# Mutating a nanobody against a desulfoferrodoxin domain protein

The starting design is a 126-residue nanobody that sits against strands of its target, a desulfoferrodoxin ferrous iron-binding domain-containing protein from Candidatus Portnoybacteria.

Target: MLISFPENPEKLTAFEKMHIPAVWLLGSQIKVTVGEKPHLMMPNHFIEWIELYDGEECLARVELRPQQKAEFIVDIGGRVGYFKARALCSQHGLWQSGWR

Starting design: QVQLVESGGGLVQAGGSLRLSCAVSGRLSSTYAVGWFRQAPGKEREFVATIKWSSGITLYADSVKGRFTISRDTAKNMVFLQMNSLKIEDTALYYCAVDSLSGGALYSSARYYDYWGQGTQVTVSS

The two are predicted to dock like this:
Amino acid sequence: MLISFPENPEKLTAFEKMHIPAVWLLGSQIKVTVGEKPHLMMPNHFIEWIELYDGEECLARVELRPQQKAEFIVDIGGRVGYFKARALCSQHGLWQSGWR
Amino acid sequence: QVQLVESGGGLVQAGGSLRLSCAVSGRLSSTYAVGWFRQAPGKEREFVATIKWSSGITLYADSVKGRFTISRDTAKNMVFLQMNSLKIEDTALYYCAVDSLSGGALYSSARYYDYWGQGTQVTVSS
């Protein structure tokens, strides 16, 4: 399974904005959304799961169903790390964020 | 092997609060996470919240964030679910569950949890 990355990280296409996870550092919390623009969550086309990483360590895996929002929050307390997220679209494959 | 006993369920009016407790016993050194799930009649079991035993990092279902708080007391081997601003749709049988097998991430899917309690009923009335 190929991992998709933005062609130009500073100027995402509309398609990329819907698939590339967005990682937001909000004090003690990390919010992950897929994507910066909300992805469809329909029975035949939805985000199946989202993973949050700190380096190579998977901190959380959220498995989703149609009709759920493709987002979650982890409260990390005072943890300092180097975060990224991955998301799997049922039709358009695996997408990965940049590091935060 | 790990054993789980839930308590604290009951009948409460909408807008009220309850605190659920989960007593965790057995081989705690293999415990990675303790979570809460719930099941309303005629519905599938639903993720509520989970906490990493070692670090206290938490993950919440969207439907309960801001209203529910999961916490742990490692000295007493207890996990708690503080439920505030309760709604009628929170009515369910609430289960405590342990992930002892899957290597340390917090999971929203019940399939990663290998030990389960018997459940405690929460009923929210108008």
């Amino acid at each position: 399974m190929l991992i998709s990355f933005p062609e130009n990280p500073e100027k995402l296409t509309a398609f990329e904005k819907m698939h590339i996870p967005a990682v937001w550092l909000l004090g003690s919390q990390i919010k992950v959304t897929v994507g910066e623009k909300p992805h469809l969550m329909m029975p035949n086309h939805f985000i199946e799961w989202i993973e949050l990483y700190d380096g190579e360590e998977c901190l959380a895996r959220v498995e989703l169903r149609p009709q759920q929002k493709a987002e979650f929050i982890v409260d990390i307390g005072g943890r300092v790390g180097y975060f990224k997220a991955r998301a799997l679209c049922s039709q358009h494959g695996l997408w990965q964020s940049g590091w935060r | 092997q790990v054993q789980l006993v839930e308590s604290g369920g009951g009948l409460v009016q909408a807008g009220g609060s309850l605190r659920l407790s989960c007593a965790v016993s057995g081989r705690l050194s293999s415990t990675y996470a303790v979570g809460w799930f719930r099941q309303a009649p005629g519905k599938e079991r639903e993720f509520v919240a989970t906490i990493k035993w070692s670090s206290g990092i938490t993950l919440y279902a969207d439907s309960v964030k801001g209203r529910f708080t999961i916490s742990r007391d490692t000295a007493k081997n207890m996990v708690f679910l503080q439920m505030n601003s309760l709604k009628i749709e929170d009515t369910a049988l609430y289960y405590c569950a342990v992930d002892s097998l899957s290597g340390g991430a917090l999971y929203s899917s019940a399939r990663y949890y290998d030990y389960w309690g018997q459940g405690t009923q929460v009923t929210v009335s108008s």

All structures and binding effects here are computed, not measured. Numbering is sequential along each chain, not by an antibody scheme.

The binder's CDR2 loop pairs its backbone with target Asp75 through Thr58, while its Lys52 forms a salt bridge with target Glu57. Its CDR3 loop runs along target Cys58 to Glu63. Every mutation below is in the binder.

## Candidate 1

Problem: Is predicted binding diminished by lysine 52 to arginine with alanine 105 to valine?

Solution: No, it is enhanced, and this becomes the running best. Arg52 keeps the salt bridge and adds a hydrogen bond to target Cys58's backbone, though it nears the like-charged target Arg79. Val105 extends alanine's packing from target Cys58 to Ala60, and binder Ile57 gains contact with target Leu59. Either mutation could be responsible.

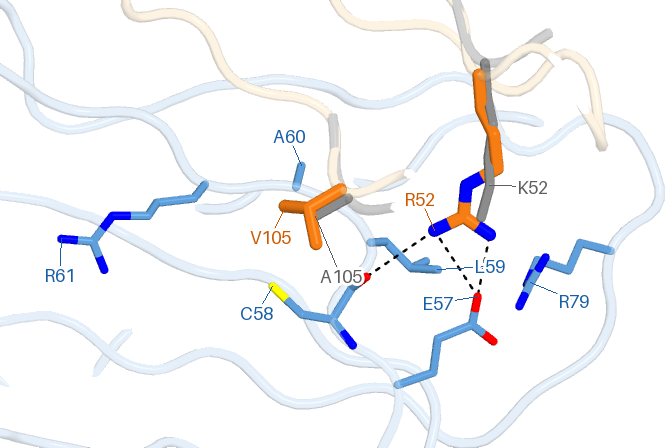
Lysine 52 to arginine and alanine 105 to valine (old gray, new orange), with target Glu57, Cys58 and Ala60 in blue. In every panel, a dashed line is a polar contact in that particular model; only those that persist from model to model count as bonds in the text.

## Candidate 2

Problem: Comment on whether arginine 52 to tryptophan with tyrosine 112 to aspartate favours or disfavours binding.

Solution: The pair strongly disfavours predicted binding, and no reliable pose emerges. Tryptophan cannot keep the salt bridge, and aspartate may repel target Glu63, to which the tyrosine hydrogen-bonds.

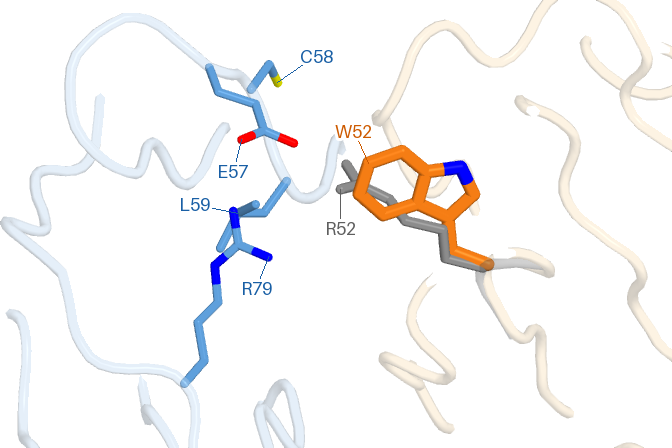
Arginine 52 to tryptophan, overlaid on the earlier pose near target Glu57 and Cys58.

## Candidate 3

Problem: Is arginine 52 to methionine with serine 108 to tyrosine worse at binding than the running best?

Solution: Yes, it is predicted to be far worse, with uncertain placement. Methionine lacks arginine's charge, and tyrosine may be too bulky for serine's spot against target Val62.

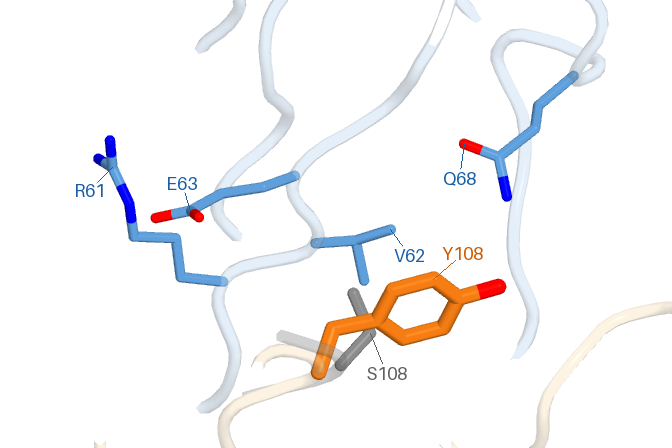
Serine 108 to tyrosine, with target Arg61, Val62 and Glu63.

## Candidate 4

Problem: With tyrosine 107 to phenylalanine, is binding tightened or loosened?

Solution: Greatly loosened, by the look of the prediction. Tyrosine rests against target Arg61, but that contact does not explain why removing its hydroxyl leaves no dependable pose.

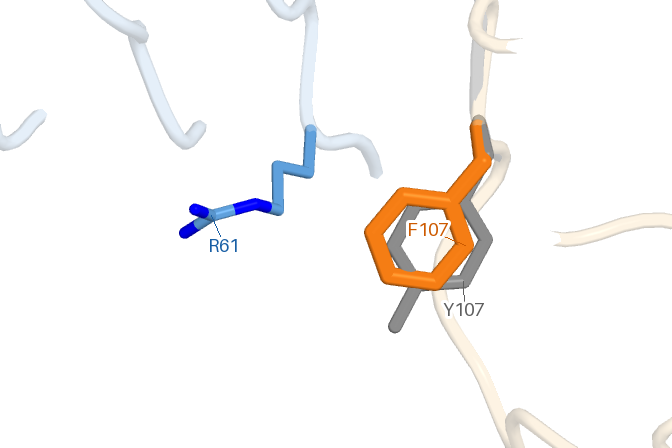
Tyrosine 107 to phenylalanine, overlaid on the earlier pose near target Arg61.

## Candidate 5

Problem: Suppose we mutate serine 108 to aspartate. What happens to binding?

Solution: Little change is predicted. Aspartate still touches target Val62 and hydrogen-bonds to target Glu63's backbone, though backbone pairing with target Arg61 disappears. The running best keeps serine.

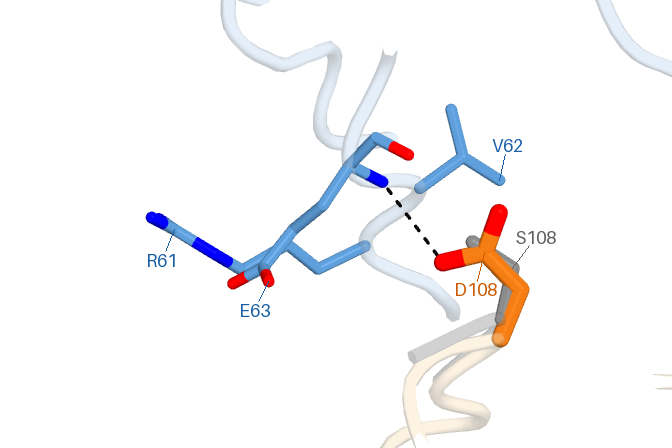
Serine 108 to aspartate, with target Arg61, Val62 and Glu63.

## Candidate 6

Problem: Is binding diminished in the arginine 52 to aspartate variant?

Solution: Yes, predicted binding is sharply diminished, with no settled pose. An acid replaces the positive partner of target Glu57, plausibly turning attraction into repulsion.

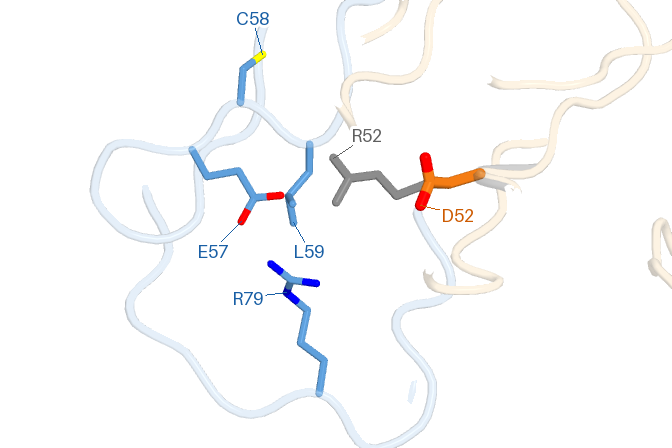
Arginine 52 to aspartate, overlaid on the earlier pose near target Glu57 and Arg79.

## Candidate 7

Problem: Does threonine 58 to histidine with valine 105 to tyrosine favour or disfavour binding?

Solution: It heavily disfavours modelled binding and leaves the pose unresolved. Threonine holds target Asp75 through backbone atoms, which histidine shares, whereas tyrosine may overfill valine's place against target Cys58 and Ala60. Neither mutation is tested alone.

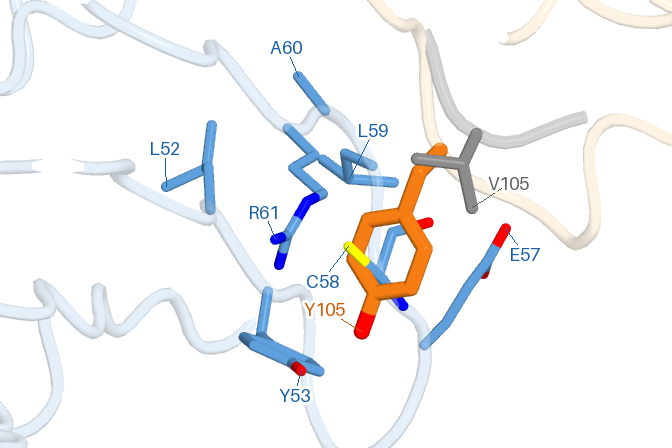
Valine 105 to tyrosine, overlaid on the earlier pose near target Cys58 and Ala60.

## Candidate 8

Problem: Is the arginine 111 to tyrosine variant worse at binding than the running best?

Solution: Yes, far worse in the prediction, which cannot place it reliably. Losing the salt bridge to target Glu63 probably outweighs any relief from repulsion by target Arg61.

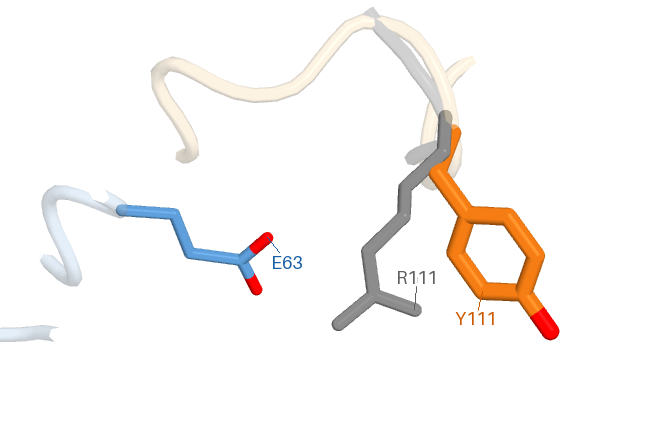
Arginine 111 to tyrosine, with target Glu63.

## Candidate 9

Problem: With arginine 52 to asparagine, is predicted binding tightened or loosened?

Solution: Seemingly neither, so arginine stays. Asparagine makes no lasting target contact, which suggests that the salt bridge to target Glu57 is dispensable and that the similarly sized aspartate suffers for its charge.

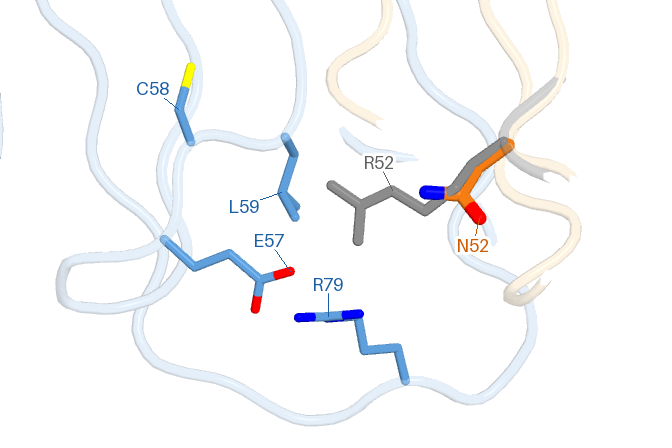
Arginine 52 to asparagine, with target Glu57 and Cys58.

## Candidate 10

Problem: Suppose we introduce tyrosine 112 to arginine. What happens to predicted binding?

Solution: Probably very little, and tyrosine stays. A salt bridge replaces the hydrogen bond and packing with target Glu63, but repulsion from nearby target Arg61 may cancel any gain.

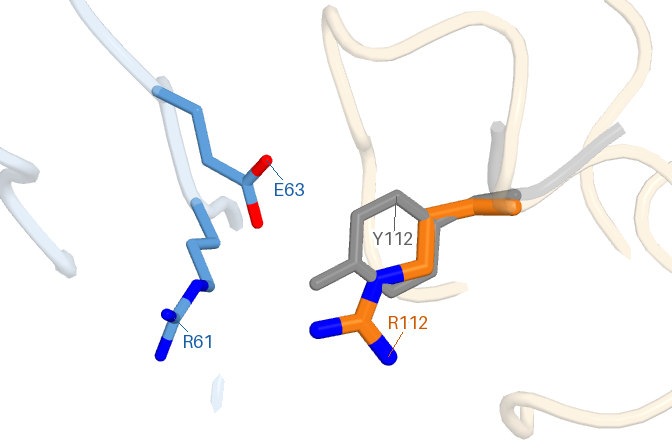
Tyrosine 112 to arginine, with target Arg61 and Glu63.

## Candidate 11

Problem: Is binding diminished in the serine 108 to asparagine variant?

Solution: No, predicted binding is enhanced, and Asn108 joins the running best. Like aspartate, it keeps the contacts with target Val62 and Glu63 and loses backbone pairing with target Arg61. Contacts alone do not explain the gain, though a neutral amide may suit this acidic neighbourhood better than aspartate does.

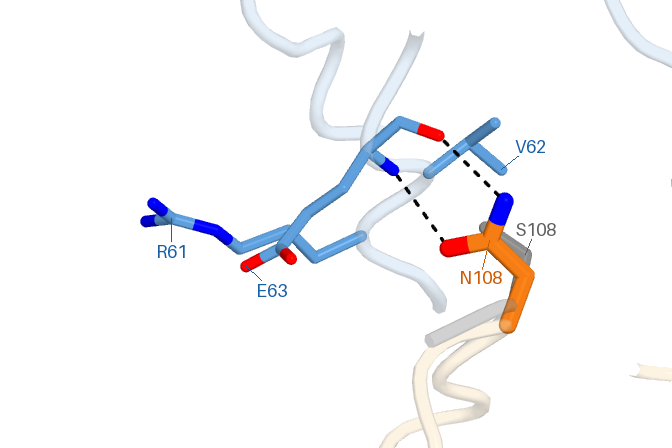
Serine 108 to asparagine, with target Arg61, Val62 and Glu63.

## Candidate 12

Problem: Comment on whether leucine 106 to phenylalanine favours or disfavours binding.

Solution: It strongly disfavours computed binding, leaving no trustworthy pose. Leucine lies against target Ala60 while its backbone pairs with target Leu59 and Arg61. A rigid ring may disturb that pairing.

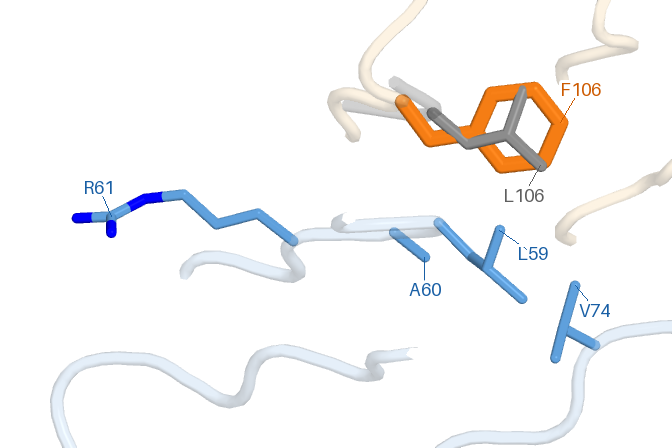
Leucine 106 to phenylalanine, with target Leu59, Ala60 and Arg61.

## Candidate 13

Problem: Is isoleucine 57 to valine with leucine 106 to tyrosine worse at binding than the running best?

Solution: Yes, it is expected to be far worse, and its placement is unclear. Another ring at binder position 106 may be enough, though valine could also weaken isoleucine's packing against target Leu59, Val74 and Ile76.

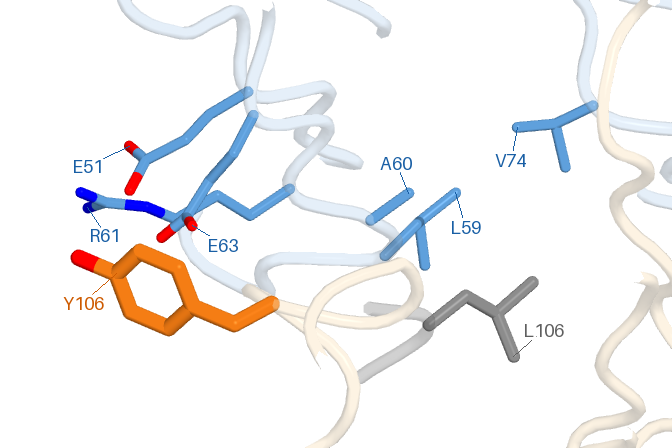
Leucine 106 to tyrosine, overlaid on the earlier pose near target Leu59, Ala60 and Arg61.

## Candidate 14

Problem: With leucine 101 to arginine and tyrosine 107 to lysine, is binding tightened or loosened?

Solution: Tightened, going by the prediction, and both are carried forward. Binder position 101 has no stable target contact before or after. Lys107 only grazes target Arg61, where tyrosine packs, while binder Tyr112 gains a hydrogen bond to that arginine. This bond may help, but neither mutation can be credited alone.

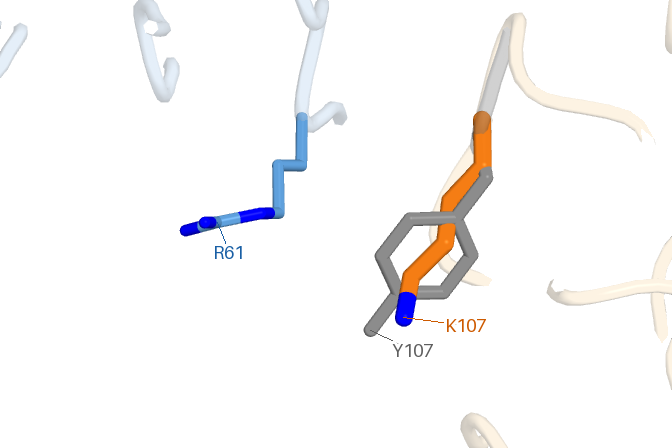
Tyrosine 107 to lysine, with target Arg61.

## Candidate 15

Problem: Suppose we mutate isoleucine 57 to glycine. What happens to binding?

Solution: It is predicted to weaken greatly. Glycine gives up the hydrophobic patch of target Leu59, Val74 and Ile76, merely brushing target Asp75. The pose shifts, and binder Arg52 loses its salt bridge and binder Thr58 a hydrogen bond, suggesting that isoleucine anchors CDR2.

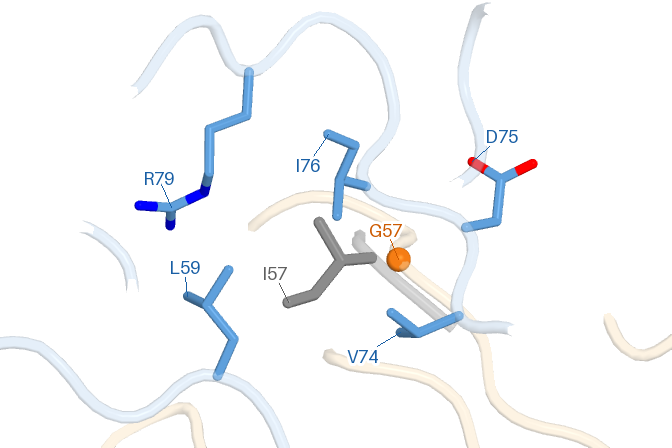
Isoleucine 57 to glycine, with target Leu59, Val74 and Ile76.

## Candidate 16

Problem: Is predicted binding diminished by valine 105 to serine with tyrosine 112 to arginine?

Solution: Yes, diminished. Serine loses contact with target Ala60. Arginine forms a salt bridge with target Glu63 but replaces the hydrogen bond to target Arg61 with a nearby like charge. Binder Thr58 also loses a hydrogen bond to target Asp75. Either mutation may contribute.

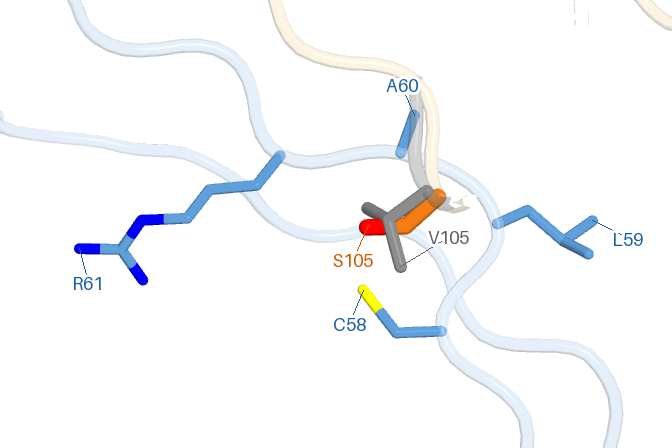
Valine 105 to serine, with target Cys58 and Ala60.

## Candidate 17

Problem: Does arginine 52 to leucine with tyrosine 112 to histidine favour or disfavour binding?

Solution: It disfavours predicted binding. Leucine loses arginine's target contacts, and histidine retains only the hydrogen bond to target Glu63. Binder Thr58 again loses a hydrogen bond. Since asparagine at binder position 52 manages without contacts, the missing salt bridge is unlikely to be the whole explanation.

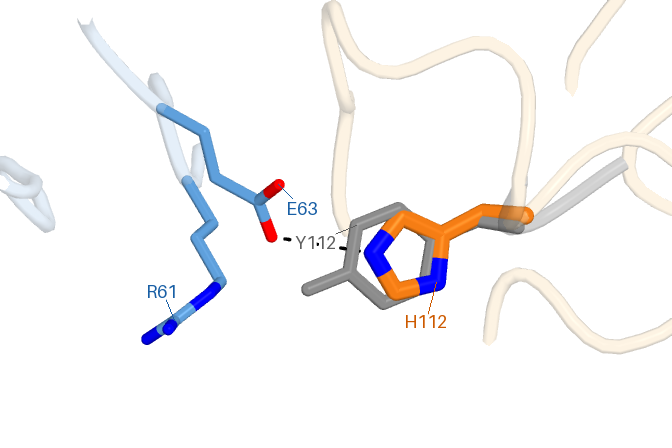
Tyrosine 112 to histidine, with target Arg61 and Glu63.

## What this target wants

Candidate 14 is the overall best, predicted to bind far better than the start. It carries Arg52, Arg101, Val105, Lys107 and Asn108.

Final design: QVQLVESGGGLVQAGGSLRLSCAVSGRLSSTYAVGWFRQAPGKEREFVATIRWSSGITLYADSVKGRFTISRDTAKNMVFLQMNSLKIEDTALYYCAVDSRSGGVLKNSARYYDYWGQGTQVTVSS

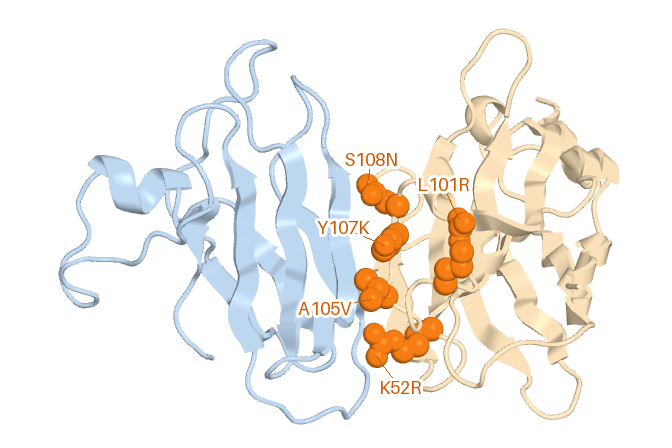
The final complex, target pale blue and binder pale orange, with mutated side chains as orange spheres.

The predictions favour backbone pairing supported by aliphatic packing. Binder Thr58 and Leu106 pair with target strands, binder Ile57 covers target Leu59, Val74 and Ile76, and binder Val105 fits against target Cys58 and Ala60. Around target Glu63, they favour a binder with a neutral amide at 108, a positive charge at 111 and a hydrogen-bonding tyrosine at 112. Opposite target Glu57, binder position 52 accepts arginine or asparagine.

In the binder, the predictions disfavour aspartate at 52, glycine at 57, aromatic rings at 106, phenylalanine at 107 and tyrosine at 111. Large rings at 105 and 108 and hydrophobic residues at 52 also look risky, though that evidence comes only from paired mutations.